# Nanobody designs against a phosphoribosyltransferase domain-containing protein

The target is a phosphoribosyltransferase domain-containing protein from Betaproteobacteria.

Target sequence: MNFPQLLKLTDTLALKIKASGFQADAIVALTRGGWIPARLLSDGLGIRELLSIGLRYSDARRTDLVAYSLPDPMPTARKLLLVEDCLESGRSLQEAKRLLEAAGNEVRTASLYITRQTMTAPDYHVIAVATPPTFPWERPAPKP

Starting nanobody, numbered sequentially along the chain: EVQLVESGGGLVQAGGSLRLSCVASGISIRGYVMAWYRQPPGNERDWVATILQSRTLYADSVKGRFTVSRDNAKNTLYLQMNSLEPEDTATYYCWDYRNDIWGQGTLVTVSS

Co-folded model of the target and the binder:
């Protein structure tokens, strides 16, 4: 996909969020995939505060997600929009949501894409696809 | 089995102080995300305070008056409540993030 297509998808997502009436105080990007969609939604929703949260599996069996990056200060008692680019299982997004909620926040989730592997749908999405797309920021490592 | 037991509630006059305790069994509370919530009579459960890694986080309504802490040797989470107001009247619950387990609650009544 190209950048104009990405802008159109992000505008569609912003309109869905507006139509729901949810007025977030801040946007939280799930790293890394959420960074660019969150930045675009910031303009589309008029929400200036952007934060990020990063999770990784702590073991090879992929059974325990841990935070390697949290906002400082941690938001509390806020309305937050948690953003990803494409959900496979959706486990990372749901764990990020639970952690933000543990700090007293109200959290809604958004993603541009969901897949057939998505176990828990986000509050907002644009397109369901069979396989994750290649985004314009995803480039292969330079070959020697 | 994982259990959380709150204690320390009671009747107190406005301006007074109480310390709530939450004793955990079946888990170590070291390094865990744990929180205090409260349920005022006839209302939904509200977030009060969270201990998260090395951070302590508070609802605006209790900031500066309440302090959450833990004692790893006693496997106990505390909530020190100072300058109590009648609006602090509620059943207070301890919550463990990892296991999603609640205690049975301890009632705090603040009289005017």
């Amino acid at each position: 996909m190209n950048f104009p297509q990405l802008l159109k998808l992000t505008d569609t997502l912003a309109l869905k969020i507006k139509a729901s009436g949810f007025q977030a105080d801040a946007i939280v990007a799930l790293t890394r995939g959420g960074w660019i969609p969150a930045r675009l939604l910031s303009d589309g929703l008029g929400i200036r505060e952007l934060l990020s949260i990063g999770l990784r599996y702590s073991d090879a069996r992929r059974t325990d997600l841990v935070a390697y990056s949290l906002p400082d200060p941690m938001p509390t008692a806020r309305k937050l929009l948690l953003v990803e680019d494409c959900l496979e299982s959706g486990r990372s997004l749901q764990e990020a949501k639970r952690l933000l909620e543990a700090a007293g926040n109200e959290v809604r989730t958004a993603s541009l894409y969901i897949t057939r592997q998505t176990m828990t749908a986000p509050d907002y999405h644009v397109i369901a696809v069979a396989t994750p797309p290649t985004f314009p920021w995803e480039r292969p490592a330079p070959k020697p | 089995e994982v259990q959380l037991v709150e204690s320390g509630g009671g009747l107190v006059q406005a301006g007074g102080s109480l310390r709530l305790s939450c004793v955990a069994s079946g888990i170590s509370i070291r390094g865990y995300v744990m929180a205090w919530y409260r349920q005022p009579p006839g209302n939904e459960r509200d977030w009060v305070a969270t201990i998260l890694q090395s951070r302590t986080l508070y609802a605006d309504s209790v900031k500066g008056r309440f302090t959450v802490s833990r004692d790893n040797a006693k496997n106990t989470l505390y909530l020190q409540m100072n300058s109590l107001e009648p609006e602090d009247t509620a059943t207070y619950y301890c919550w463990d993030y990892r296991n999603d387990i609640w205690g049975q609650g301890t009632l705090v009544t603040v009289s005017s």

All structures and binding effects here are computed, and only experiments could confirm them.

## T50K+L57P+Y97E

Is binding lost with T50K+L57P+Y97E? Yes, predicted binding falls steeply from the parent, here the starting nanobody.

In the parent, CDR2's T50 hydrogen-bonds to the target's A102 backbone, and L57 rests against target M74, T76 and A103. CDR3's Y97 hydrogen-bonds to target E95 and lies along that helix at R98, L99 and A102. The new design has no reliable pose, so the damage cannot be apportioned, though a glutamate could repel E95.

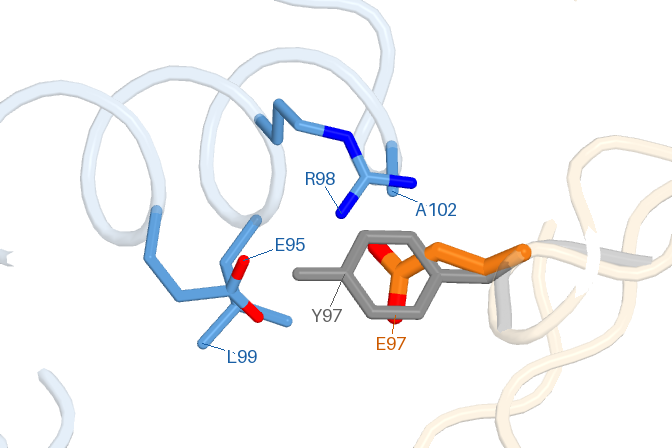
Y97E overlaid on the parent's pose near target E95, R98, L99 and A102, with the old side chain gray, the new one orange and target residues blue. Dashes in these pictures mark polar contacts in a single prediction; only those that persist from model to model count as bonds in the text.

## Q53W+W95M+Y97M

Should Q53W+W95M+Y97M be kept or tossed? Tossed, as modelled binding worsens greatly.

The binder's Q53 only grazes target A67 and L70, but its W95 and Y97 both press on target A102. No dependable pose emerges. Flexible methionines may be poor substitutes for two broad rings against the helix, and neither has tyrosine's hydroxyl.

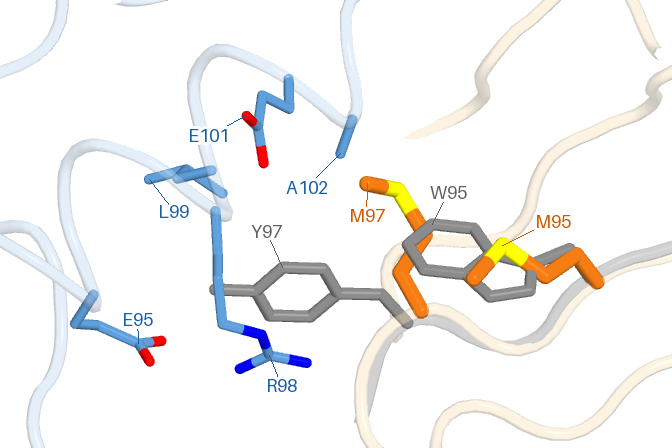
W95M and Y97M overlaid on the parent's pose near target E95, R98 and A102.

## R55Y+L57I+Y58D

Would R55Y+L57I+Y58D outcompete the parent for the target? No, it would be expected to lose badly.

In CDR2, R55 lies against target L70 and hydrogen-bonds to the P71 backbone, while Y58 just brushes target T76. The design's placement is uncertain. Tyrosine may not reproduce arginine's bond, and isoleucine, though as hydrophobic as leucine, branches closer to the backbone and may fit differently.

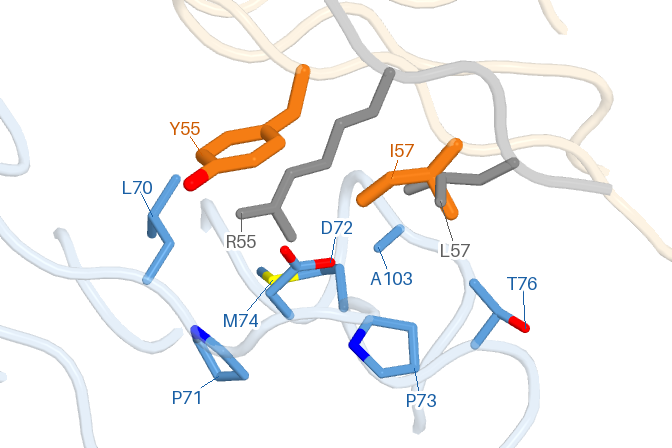
R55Y and L57I beside target L70, P71, M74, T76 and A103.

## R55S+L57R+Y97L

R55S+L57R+Y97L would impair recognition of the target: true? True, and the predicted impairment is severe.

Three contacting residues change at once, and no convincing pose remains. Serine is probably too short to reach target P71, arginine brings charge to the largely nonpolar patch around target M74, and leucine's side chain cannot hydrogen-bond to target E95.

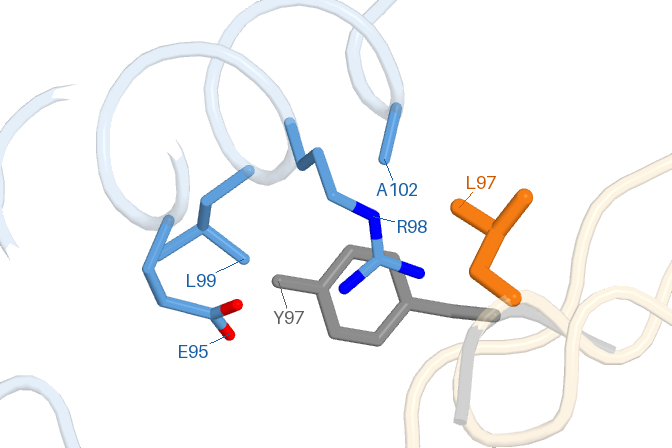
Y97L overlaid on the parent's pose near target E95, R98, L99 and A102.

## T50W+L52E+Q53S

Does T50W+L52E+Q53S bind less well than the parent? Yes, far less well by prediction.

The parent's small T50 sits close to target A102, and its L52 touches target L99. The model cannot place this design reliably. Tryptophan may crowd the helix, and glutamate puts a charge against a leucine. Q53 has little contact to lose.

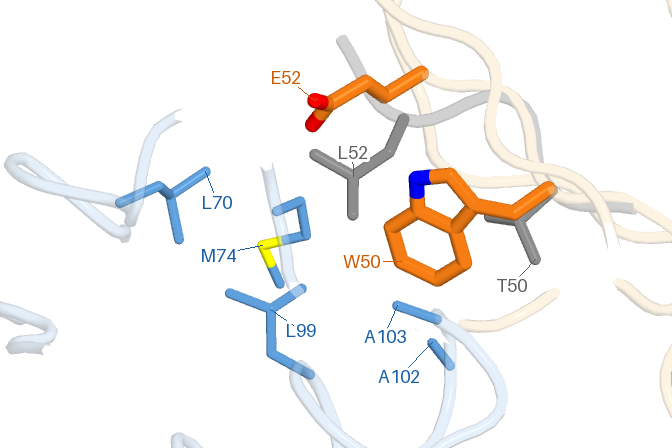
T50W and L52E overlaid on the parent's pose near target L99, A102 and A103.

## R30S+L52I+R55Q

Does R30S+L52I+R55Q cost binding? No, predicted binding improves, and this design becomes the parent.

Binder position 52 trades target L99 for L70 and M74. Q55 gives up arginine's contact with L70 but hydrogen-bonds to the target backbone at both P71 and M74, nestling against D72, P73 and M74. An amide, both donor and acceptor, plausibly suits this loop.

The binder's unchanged Y32 gains a hydrogen bond to the target's A67 backbone and contacts with A67 and L99. CDR1 position 30 makes no lasting contact either way. The CDR2 changes look the likelier contributors, but none is isolated.

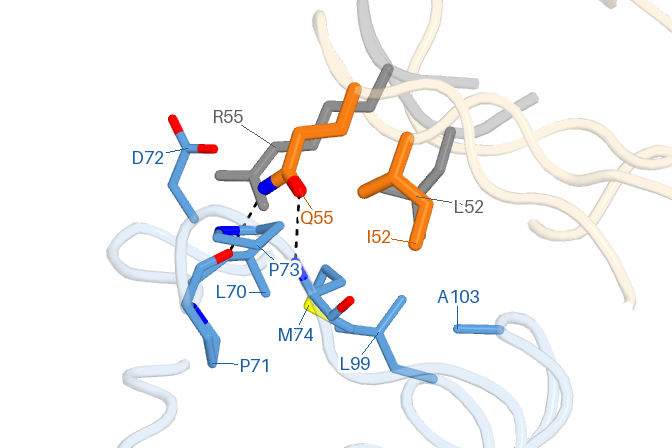
L52I and R55Q beside target L70, P71, D72, P73, M74 and L99.

## V33I+Q53R+T56L

Is V33I+Q53R+T56L one to keep or toss? Either, since computed binding hardly moves. The parent stays.

R53 retains glutamine's contact with target L70 and adds a hydrogen bond to the A67 backbone. Binder position 33 remains marginal and 56 stays off the interface. Meanwhile, Y32 stops packing against target A67, and Y97 loses its packing and backbone bond with target E95, so gains and losses may cancel.

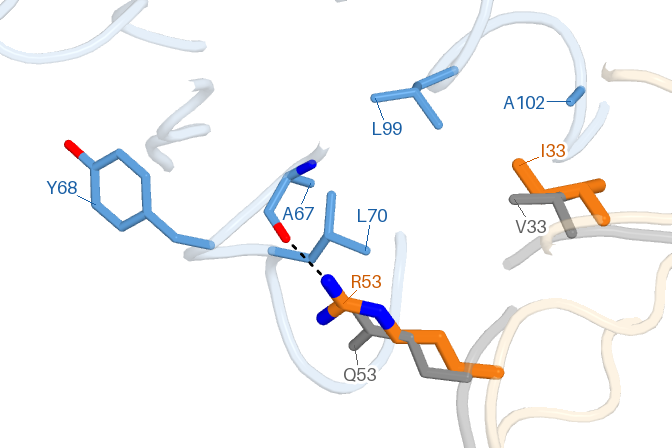
V33I and Q53R near target A67, L70, L99 and A102.

## L57A+Y97R+D100G

Would L57A+Y97R+D100G beat the parent to the target? No, it is predicted to fall far behind.

No trustworthy pose is found. Alanine removes most of the side chain that covers target M74, T76 and A103. Arginine could in principle pair with target E95, but it lacks tyrosine's ring and brings positive charge near target R98, which the binder's D100 only skims.

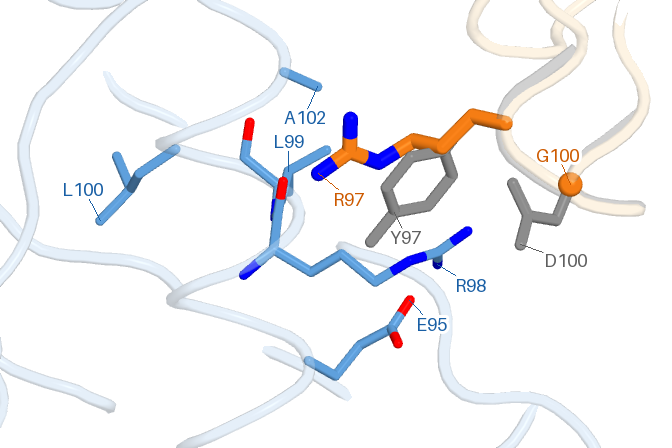
Y97R and D100G overlaid on the parent's pose near target E95, R98, L99 and A102.

## Y58R+Y97N+D100A

Is it true that Y58R+Y97N+D100A would impair recognition? It is, with modelled recognition dropping sharply.

The binder's Y58 and D100 are peripheral, which makes Y97N the main suspect, although the pose is too uncertain to confirm it. Asparagine can form hydrogen bonds but is probably too small to cover the target helix from E95 to A102.

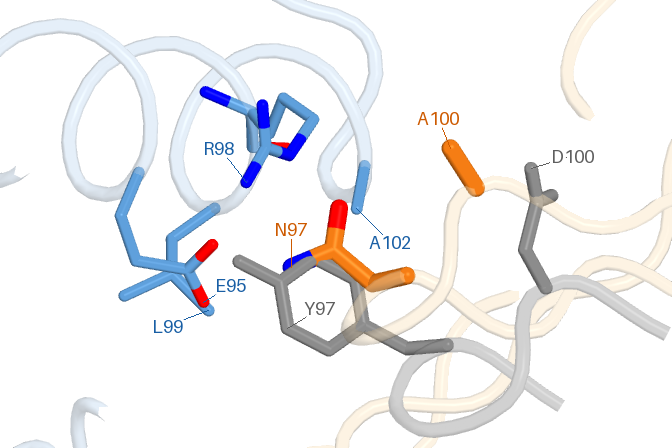
Y97N and D100A near target E95, R98, L99 and A102.

## R98K

Does the binder's R98K variant bind less well than the parent? No, it is predicted to bind better, and K98 is carried forward.

This CDR3 arginine has no steady contact, whereas lysine lightly touches target D64. The opposite charges are compatible, but arginine is positive too, and so faint a contact does not really explain the gain.

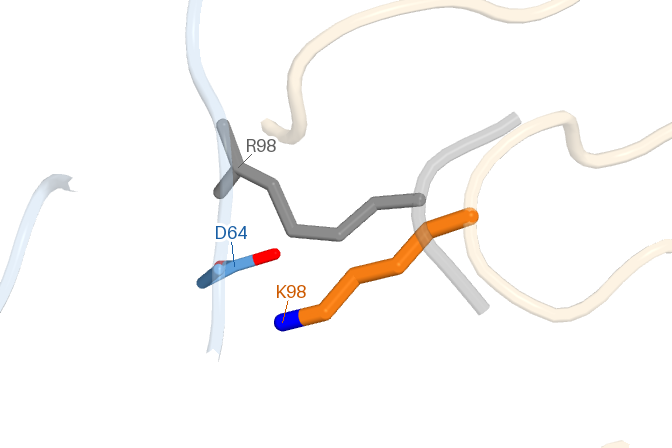
The binder's R98K near target D64.

## Q53R

Is binding lost with Q53R alone? No, predicted binding is preserved without improving, so the parent is unchanged.

In the current parent, Q53 already hydrogen-bonds to the target's A67 backbone and leans on L70. Arginine does the same. A long side chain with a hydrogen-bond donor seems to serve here, charged or not.

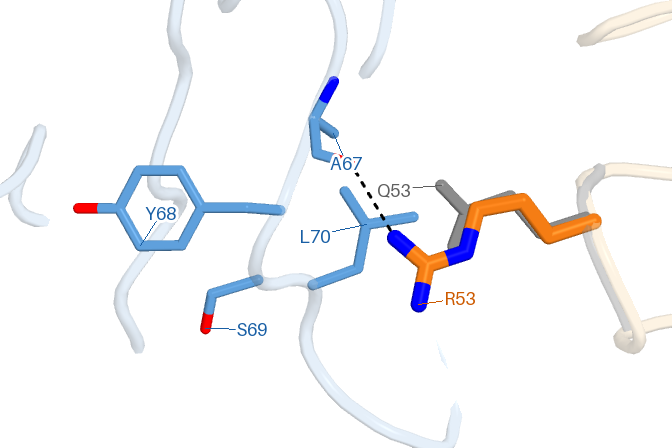
Q53R beside target A67, Y68, S69 and L70.

## L57E

Do we keep L57E or toss it? Toss it, because computed binding deteriorates greatly.

This single change is enough to leave the design without a credible pose. Leucine covers target M74, T76 and A103, none of which can balance a negative charge. Shielding a carboxylate from water there is probably costly.

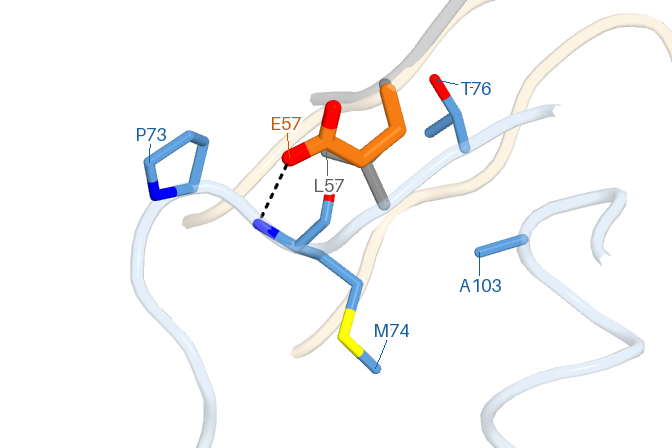
L57E beside target P73, M74, T76 and A103.

## T50F+Y97I+K98R

Could T50F+Y97I+K98R outcompete the parent? No, it is expected to lose by a wide margin.

The design has no settled pose. Phenylalanine cannot make threonine's side-chain hydrogen bond near target A102, and isoleucine lacks the ring and hydroxyl that Y97 presents to the target helix. K98R also undoes a change that helped on its own.

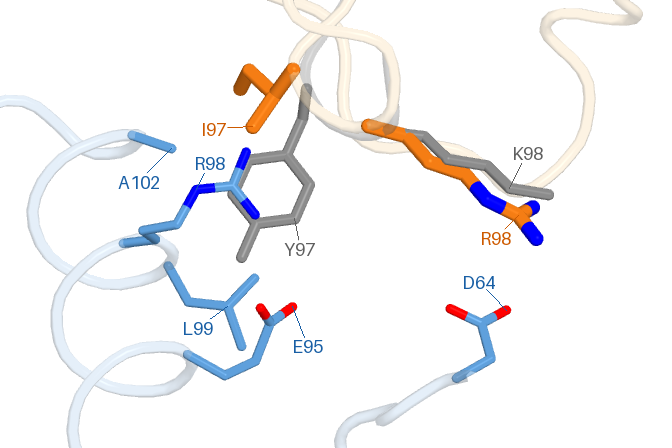
Y97I and K98R overlaid on the parent's pose near target D64, E95, R98, L99 and A102.

## Y32H+Q53R+N99Y

Y32H+Q53R+N99Y would harm recognition of the target: true? Not true. Predicted recognition improves, and this design becomes the parent.

The binder's Y32 by now only brushes target V66 and L99, and H32 has no steady contact. Neither does CDR3 position 99, before or after. R53 keeps glutamine's contacts with target A67 and L70. Since Q53R alone is neutral, the gain presumably involves the other changes, but the contacts do not explain it.

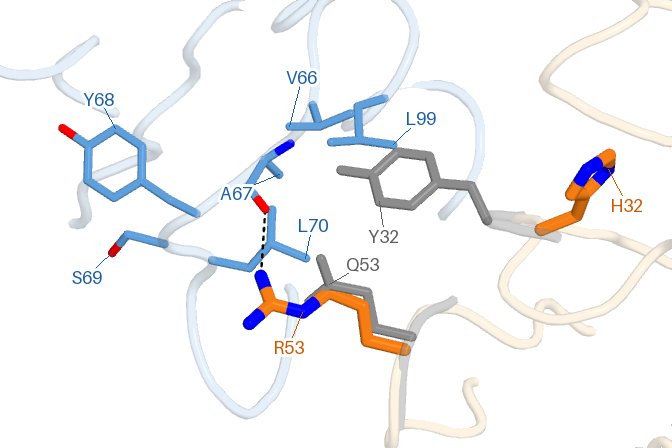
Y32H and Q53R near target V66, A67, L70 and L99.

## T50W+Q55F+D100Y

Does T50W+Q55F+D100Y bind more weakly than the parent? Yes, much more weakly in the model.

With three new aromatic side chains, no reliable pose appears. Phenylalanine cannot replace the bonds from Q55's amide to the target backbone at P71 and M74, and tryptophan may again be too large beside target A102. D100 has only a slight contact to give up.

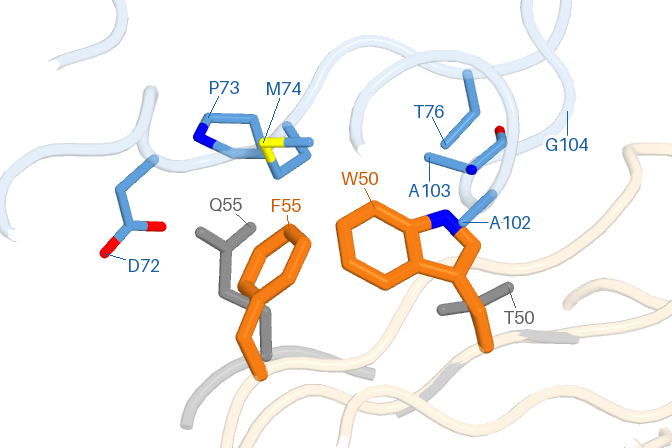
T50W and Q55F overlaid on the parent's pose near target P73, M74, A102 and A103.

## R53K+Q55L+D100E

Does binding decline with R53K+Q55L+D100E? Yes, the predicted decline is large.

R53K and D100E both preserve charge, whereas Q55L swaps an amide for a hydrocarbon of similar size. Lost hydrogen bonds to the target's P71–M74 loop are a reasonable guess, but the pose is unresolved, and lysine might also miss the bond to target A67.

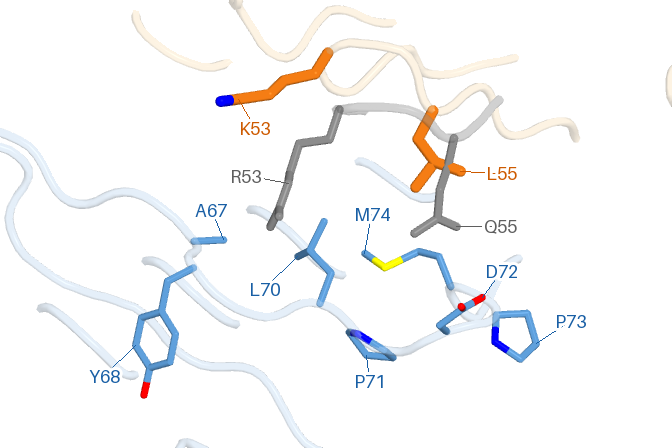
R53K and Q55L near target A67, L70, P71 and M74.

## R53L+L57V+Y97W

Is R53L+L57V+Y97W worth keeping for binding? No, modelled binding is far worse.

L53 still touches target L70 but loses the bond to A67. V57 holds target T76 and A103 but no longer reaches M74. W97 spreads onto target L55, V66 and A67 and keeps a bond to the E95 backbone, yet loses tyrosine's other hydrogen bonds and its contact with A102.

The binder's D100 gains a salt bridge with target R98, and its framework W47 picks up target A102. The added contacts apparently do not make up for those lost.

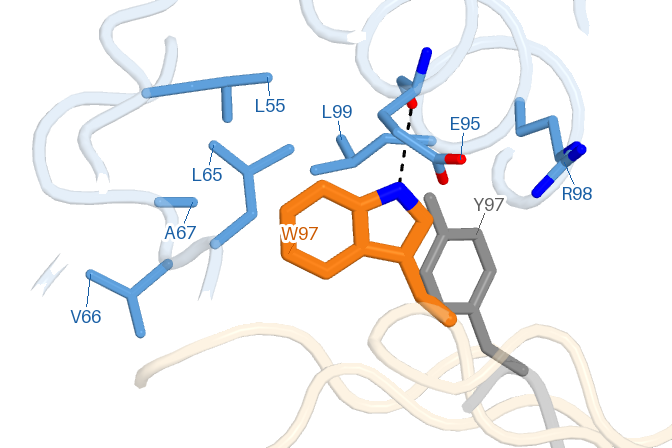
Y97W among target L55, V66, A67, E95, R98 and L99.

## I52P+Y58K+Y97D

Would I52P+Y58K+Y97D win the target from the parent? No, it would be expected to lose heavily.

The model offers no firm pose. Proline may distort CDR2 where I52 meets target L70 and M74, while aspartate replaces Y97's broad surface with a short acid that could repel target E95. Y58 is again only a fringe contact.

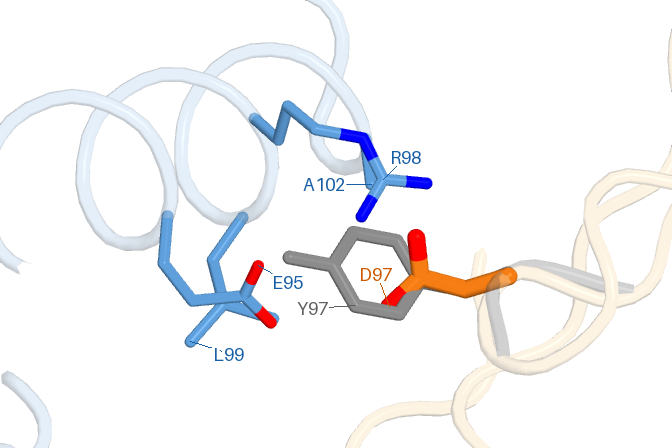
Y97D overlaid on the parent's pose near target E95, R98, L99 and A102.

## What this target wants from a binder

The best design carries R30S+Y32H+L52I+Q53R+R55Q+R98K+N99Y. Its predicted binding is far better than the starting nanobody's, and its interface is modelled with moderate confidence.

Final sequence: EVQLVESGGGLVQAGGSLRLSCVASGISISGHVMAWYRQPPGNERDWVATIIRSQTLYADSVKGRFTVSRDNAKNTLYLQMNSLEPEDTATYYCWDYKYDIWGQGTLVTVSS

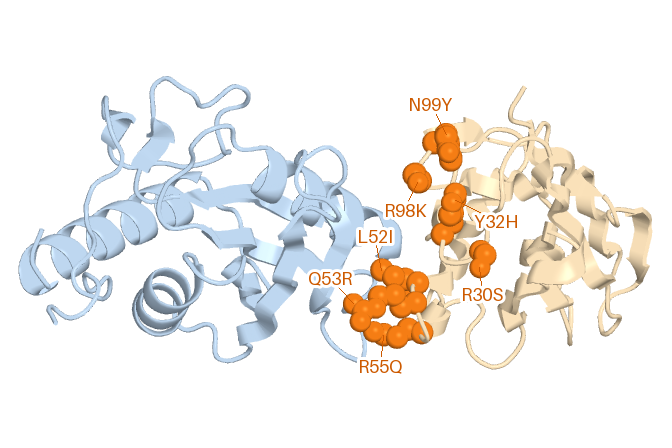
The final complex, with the target pale blue, the binder pale orange and side chains that differ from the start as orange spheres.

Against the target helix from E95 to A103, the predictions favor tyrosine at binder position 97, combining a flat ring with hydrogen bonding, and a small polar threonine at 50. Every design replacing either fares far worse, though always alongside other changes. Binder W95 covers target A102, and W47 rests on target T76, A103 and G104.

Along the target's A67–T76 stretch, they favor isoleucine at binder position 52, glutamine or arginine at 53, glutamine at 55 for its two backbone bonds, and leucine at 57. At the edge, lysine is preferred to arginine at binder position 98, for reasons that remain unclear.

The clearest thing to avoid is an acid at binder position 57, and even isoleucine and valine appear there only in much poorer designs. The predictions also discourage bulk at 50, nonpolar side chains at 55, and giving up Y97's hydrogen bonds for a larger contact surface.